The target is the flagellar protein FliT from Bacillales, possibly a single domain of it: MSVDDYLDLLNYAKAINDGQWQADIIERLKNLPAASAQKQREESVRELWVQFDDVNAVLVELFNKLRENEPTEDQNSLKEKIWELKLERIRLAKRIQSKYIGIR

The starting binder is a nanobody of 119 residues: QVQLVESGGGLVQPGGSLRLSCAASGFTLSDYDNYWVRQAPGKGPEWLSHMEGDNGDTKYTDSVKGRFTISRDNAKNTLYLQMNSLKPDDTAVYYCVAAKSLYSFMDYWGQGTQVTVSS

Modelled complex:
Amino acid sequence: MSVDDYLDLLNYAKAINDGQWQADIIERLKNLPAASAQKQREESVRELWVQFDDVNAVLVELFNKLRENEPTEDQNSLKEKIWELKLERIRLAKRIQSKYIGIR
Amino acid sequence: QVQLVESGGGLVQPGGSLRLSCAASGFTLSDYDNYWVRQAPGKGPEWLSHMEGDNGDTKYTDSVKGRFTISRDNAKNTLYLQMNSLKPDDTAVYYCVAAKSLYSFMDYWGQGTQVTVSS
Repeated sequence: MSVDDYLDLLNYAKAINDGQWQADIIERLKNLPAASAQKQREESVRELWVQFDDVNAVLVELFNKLRENEPTEDQNSLKEKIWELKLERIRLAKRIQSKYIGIR
Repeated sequence: QVQLVESGGGLVQPGGSLRLSCAASGFTLSDYDNYWVRQAPGKGPEWLSHMEGDNGDTKYTDSVKGRFTISRDNAKNTLYLQMNSLKPDDTAVYYCVAAKSLYSFMDYWGQGTQVTVSS
């Protein structure tokens, strides 16, 4: 459970005036290991999103080149790269989804 | 719900044959260009075969030409890859792909099916 999850629970416990639950949540927050595990998970997902955005940007660039260029041997090379990046894009999307789902 | 589901993969001896199937649901395969793509261990993906959606024209990469045959049964909304004279180098995960254009993100991919060619 992340720091953000605990803060959401604390806000809910305040809204229903559950003082004992508020105290329990505050104590758990004090005992979290410096949020380092939460921060590591967030940084890992952020790295995957950066890779995903990079792949998308390169794909857009290659799409534009393919539309503008005449058919040549360079066109076949561009198409091969596009296939590589499309598969990588799908794998990154699945890895990102698994981080939010936690199992798959 | 849009889905492509590959099947028919498995373990086969060199020189053997397999037929892969790719069943589409939620859309019509013949409205899209259809592809078979594979990825061998430690390598990038390789485009193998293409069937144009509107006219059914087929193309093959040189490494599979004469050995592999792409076909489609529009009534069953299913794409096939008949693979003959299989070699250990054909060992890979095989993907079915339906795309409106290579120039866009409008493509659907199956989960992949493993083909292993080993004695």

The site lies on FliT's helices. It includes the hydrophobic residues Leu59, Val60, Phe63, Leu66, Ile82, Trp83, Leu87 and Ile90, the basic Arg67, Lys79, Lys86, Arg89, Arg91 and Lys94, and also Asn56 and Glu84. Numbering is sequential along each chain, with no antibody scheme.

Every structure and outcome here is a computer prediction, not a laboratory measurement. Each variant is compared with the template, the best design so far. That is initially the starting nanobody, which has no reliable placement on FliT.

What does F105Y, in the binder's CDR3 loop, do? It comes out behind in the prediction. The ring gains a hydroxyl, but neither design docks convincingly, so contacts cannot explain the difference.

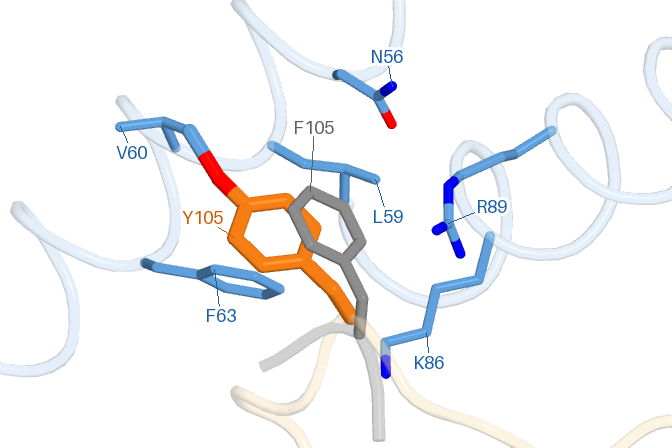
F105Y beside FliT Asn56, Leu59, Val60, Phe63, Lys86 and Arg89, with the old side chain gray, the new one orange and target residues blue. Here and below, any dashes link polar atoms that lie close in one sampled model; the description keeps to bonds found in a majority of the models.

How does L102R, also in CDR3, fare? Predicted binding is reduced. A hydrophobic side chain becomes long and positive, which may suit this basic site poorly, though the pose remains too uncertain to tell.

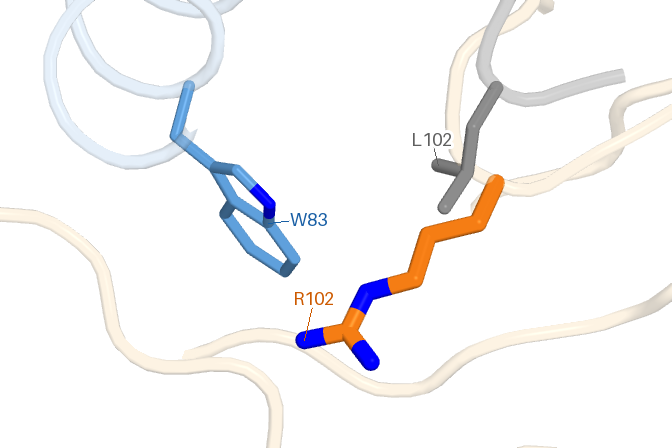
L102R near FliT Trp83, with the old binder laid onto the new pose.

What about L102A? This variant is a poorer predicted binder, again without a dependable pose. Since both arginine and alanine fall short of leucine, the position may need hydrophobic bulk.

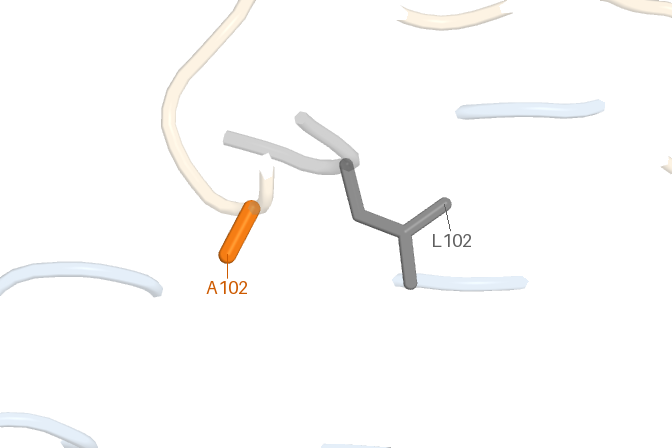
L102A, with the old binder laid onto the new pose and no target residue close enough to draw.

What follows from D107L, further along CDR3? The calculation disfavors it. The loop loses a negative charge that could complement the site, but there are no trustworthy contacts to confirm that reading.

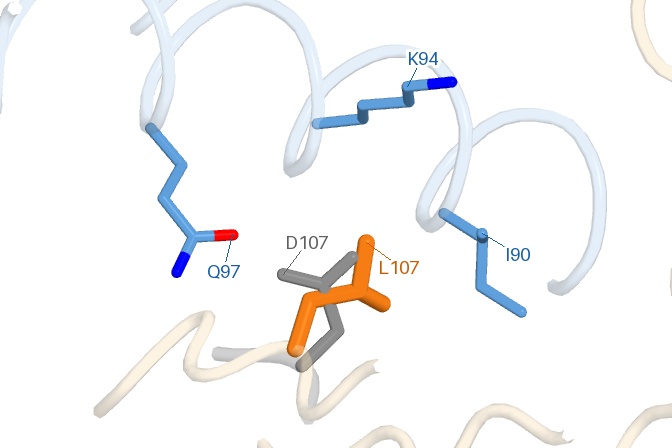
D107L near FliT Ile90, Lys94 and Gln97, with the old binder laid onto the new pose.

How does S101E in CDR3 compare? Predicted binding is essentially unchanged. An extra acidic group here does not settle the nanobody on the target, and Ser101 stays.

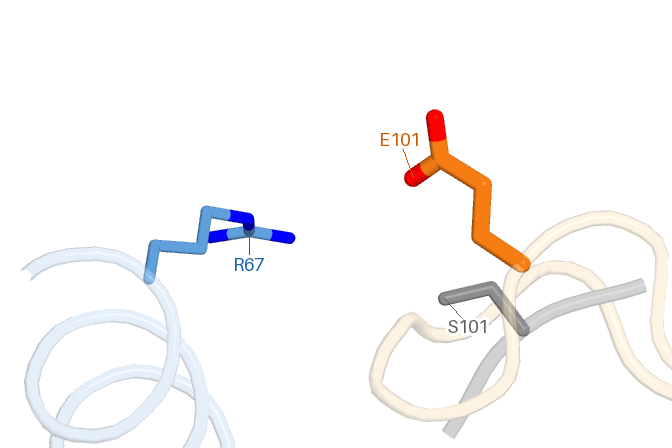
S101E near FliT Arg67.

And K100L, one residue earlier? It comes out about level in the prediction. Exchanging a positive charge for a hydrophobic group leaves the placement unresolved, and Lys100 stays.

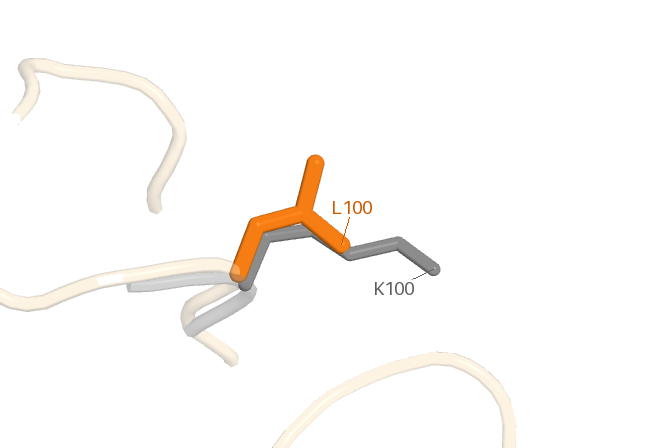
K100L, with no target residue close enough to draw.

What is the effect of F105R? It is computed to be unfavorable. Like tyrosine, arginine brings polarity to this position and yields no credible pose. The starting nanobody is still the template.

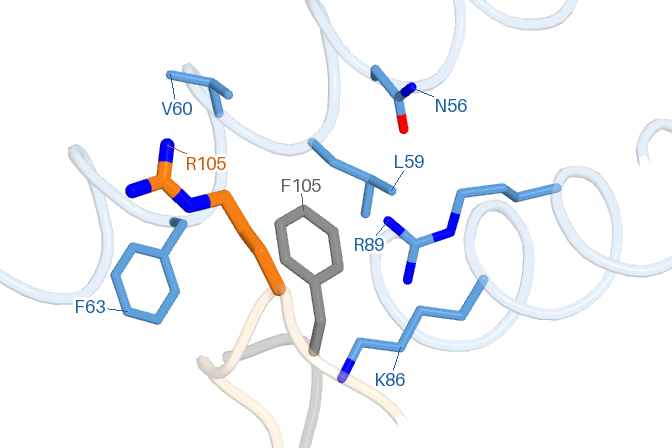
F105R beside FliT Asn56, Leu59, Val60, Phe63, Lys86 and Arg89.

Where does F105L leave the design? It comes out ahead in the prediction and becomes the template. A defined pose now appears, with Leu105 nestled against FliT Asn56, Leu59, Phe63 and Arg89 and its backbone hydrogen-bonded to Arg89. A compact, branched hydrophobic side chain probably fits this patch more easily than an aromatic ring or a long charged chain.

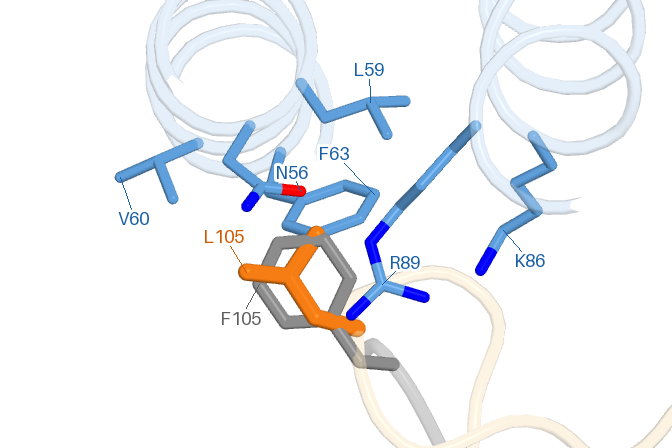
F105L beside FliT Asn56, Leu59, Val60, Phe63, Lys86 and Arg89.

What does D107T do on this template? Predicted binding is sharply reduced. The binder's Asp107 forms salt bridges with FliT Lys86 and Arg89, and with threonine there the pose is no longer reliable. Threonine is polar but neutral, so this result and the earlier one for leucine suggest that the charge matters.

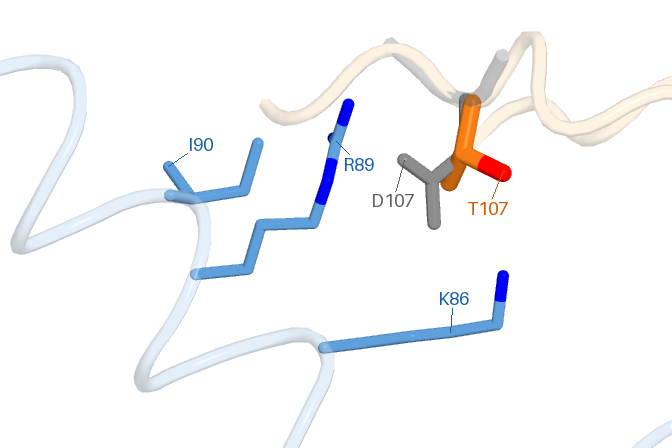
D107T near FliT Lys86, Arg89 and Ile90, with the variant laid onto the template's pose.

How does L105S fare? It falls far behind in the prediction, and the defined pose is lost. Serine is probably too small and polar to cover FliT Leu59 and Phe63 as leucine does. Its backbone could in principle still bond to Arg89, which points to the side chain as the important part.

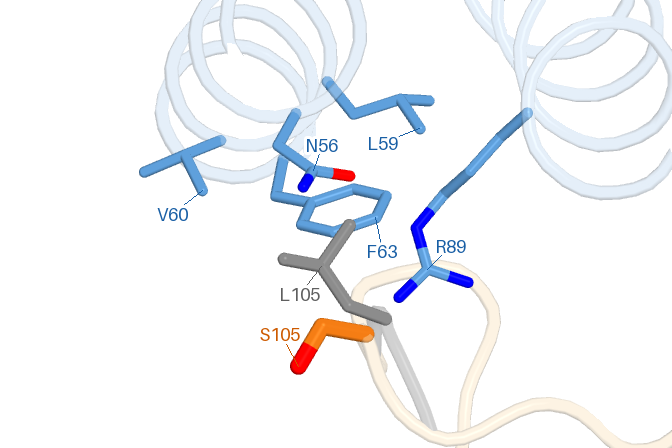
L105S beside FliT Asn56, Leu59, Val60, Phe63 and Arg89, with the variant laid onto the template's pose.

What happens with Y35L, in CDR1? The calculation strongly disfavors it. The binder's Tyr35 rests against FliT Trp83, whereas the leucine variant has no convincing placement. Hydrophobicity alone seems insufficient here, perhaps because a broad, flat ring meets tryptophan better.

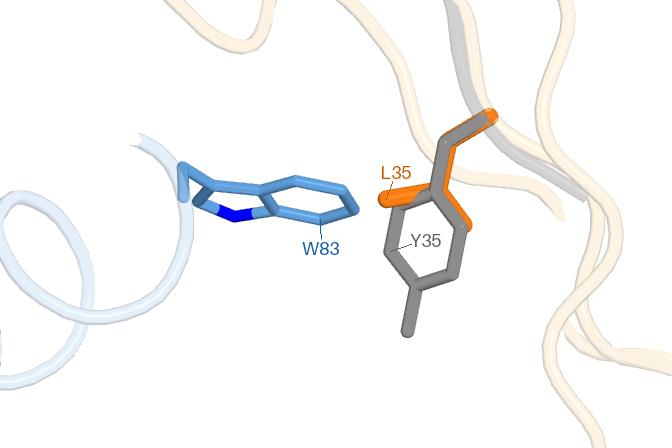
Y35L near FliT Trp83, with the variant laid onto the template's pose.

What does Y103H, back in CDR3, bring? It is a poorer predicted binder, so Tyr103 stays. The tyrosine lies against FliT Phe63, Leu66 and Arg67, with a backbone hydrogen bond to Arg67. Histidine still touches Phe63 and Arg67 and hydrogen-bonds to the latter, but no longer reaches Leu66. These modest differences do not establish the cause.

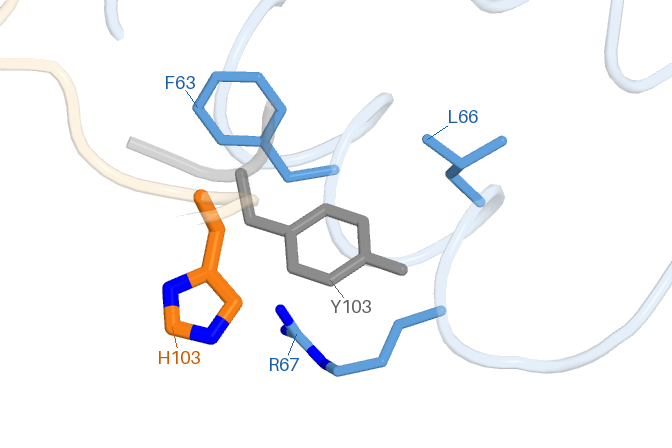
Y103H beside FliT Phe63, Leu66 and Arg67.

How does L102F compare? Predicted binding is improved, and the substitution joins F105L in the template. Leu102 contacts FliT Leu66, Lys79, Ile82 and Trp83. Phenylalanine keeps these neighbors, extends to Lys86 and adds a backbone hydrogen bond to it, while the binder's framework residue Pro45 comes against Trp83. The larger ring plausibly fills this hydrophobic patch more fully, consistent with the poorer predictions for alanine and arginine.

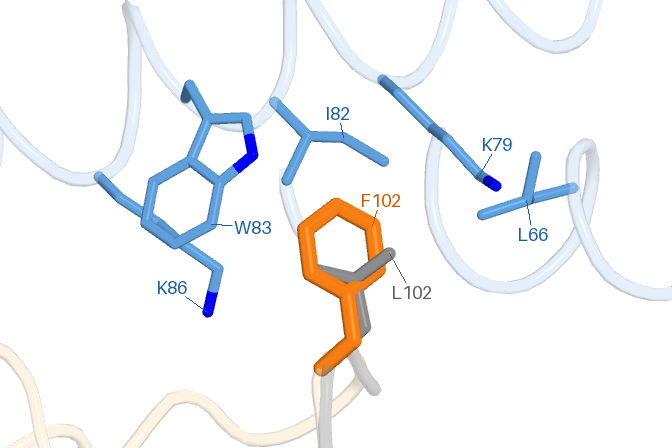
L102F beside FliT Leu66, Lys79, Ile82, Trp83 and Lys86, with the old binder laid onto the new pose.

What comes of Y103N? The calculation finds little difference, and the template is retained. Here Tyr103 touches FliT Phe63, Leu66 and Arg67, while asparagine keeps only Phe63. The ring thus appears dispensable, and losing Leu66 is unlikely to be the whole explanation for histidine's result.

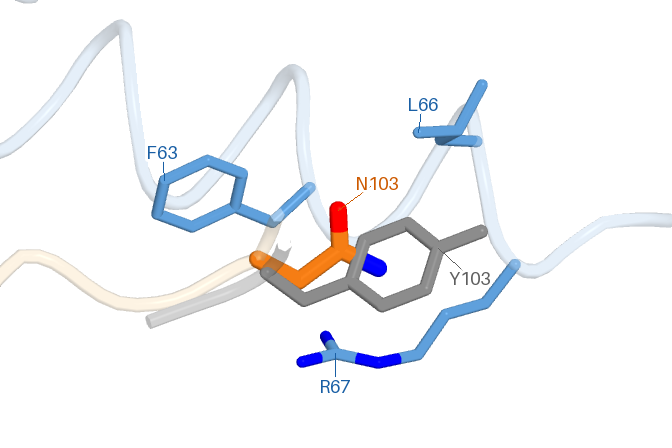
Y103N beside FliT Phe63, Leu66 and Arg67.

What is the effect of Y35W? It is computed to be favorable and is carried forward. The binder's old and new residues both lean on FliT Trp83, so no new partner explains the gain. The larger indole may cover that tryptophan better, which fits the order of tryptophan, tyrosine and leucine at this position.

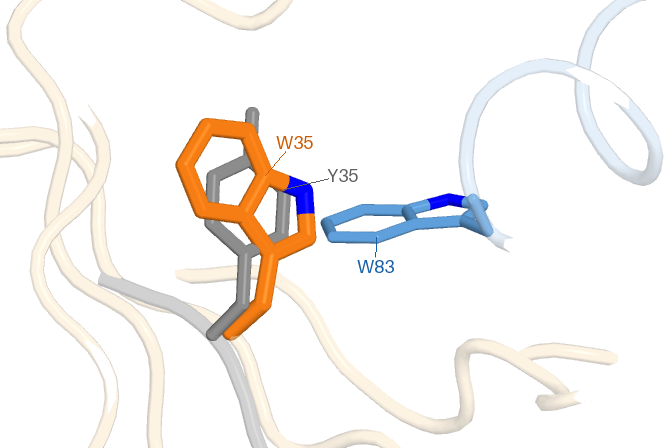
Y35W near FliT Trp83.

And how does Y103D fare? It is a better predicted binder and becomes the template. Aspartate gives up tyrosine's contact with FliT Leu66 but stays against Phe63 and Arg67, gaining a salt bridge and a backbone hydrogen bond to Arg67. The binder's framework Gln39 also comes into contact with FliT Leu87. Because the similarly sized, neutral asparagine makes little difference, the negative charge is the likely source of the benefit.

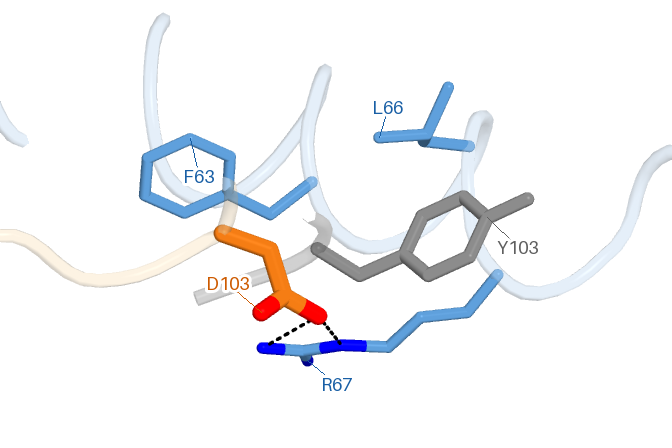
Y103D beside FliT Phe63, Leu66 and Arg67.

The best design overall carries Y35W/L102F/Y103D/F105L. It comes out far ahead of the start in the prediction, with moderate confidence in the modelled interface.

Its sequence is: QVQLVESGGGLVQPGGSLRLSCAASGFTLSDYDNWWVRQAPGKGPEWLSHMEGDNGDTKYTDSVKGRFTISRDNAKNTLYLQMNSLKPDDTAVYYCVAAKSFDSLMDYWGQGTQVTVSS

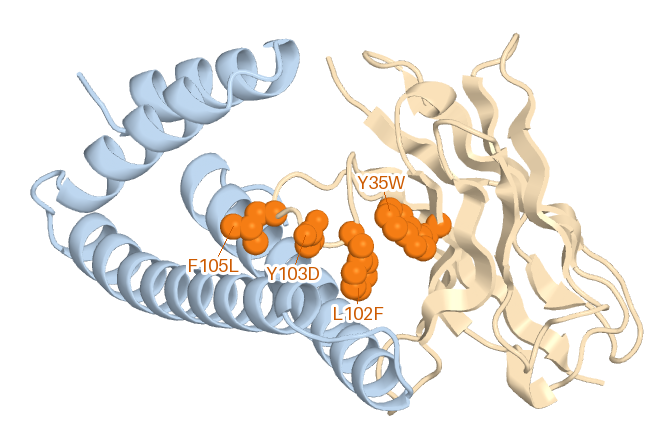
The final complex, with FliT pale blue, the nanobody pale orange and the side chains from Y35W/L102F/Y103D/F105L as orange spheres.

What, then, does FliT want from a binder? The predictions favor hydrophobic cover for its helices, centered on Trp83. That residue is met by large aromatic side chains at binder positions 35 and 102, with Phe102 also reaching FliT Leu66 and Ile82. The binder's Val37, Pro45, Trp47, Val97 and Trp109 complete the surroundings of Trp83, and its Gln39 and Tyr95 touch Leu87 and hydrogen-bond to Arg91, though none of these is tested by substitution. At binder position 105, against FliT Leu59 and Phe63, leucine is the preferred side chain among those tried.

The predictions also favor negative charges placed directly opposite basic residues. In the final model the binder's Asp103 pairs with FliT Arg67 and its Asp107 with Lys86, while the CDR3 backbone hydrogen-bonds to Arg67, Lys86 and Arg89. Charge apparently needs the right location, since adding an acid at 101 or removing the lysine at 100 changes little in the starting design. The choices to avoid, by these calculations, are leucine at 35, alanine or arginine at 102, histidine at 103, aromatic, small polar or positive side chains at 105, and neutral replacements for Asp107.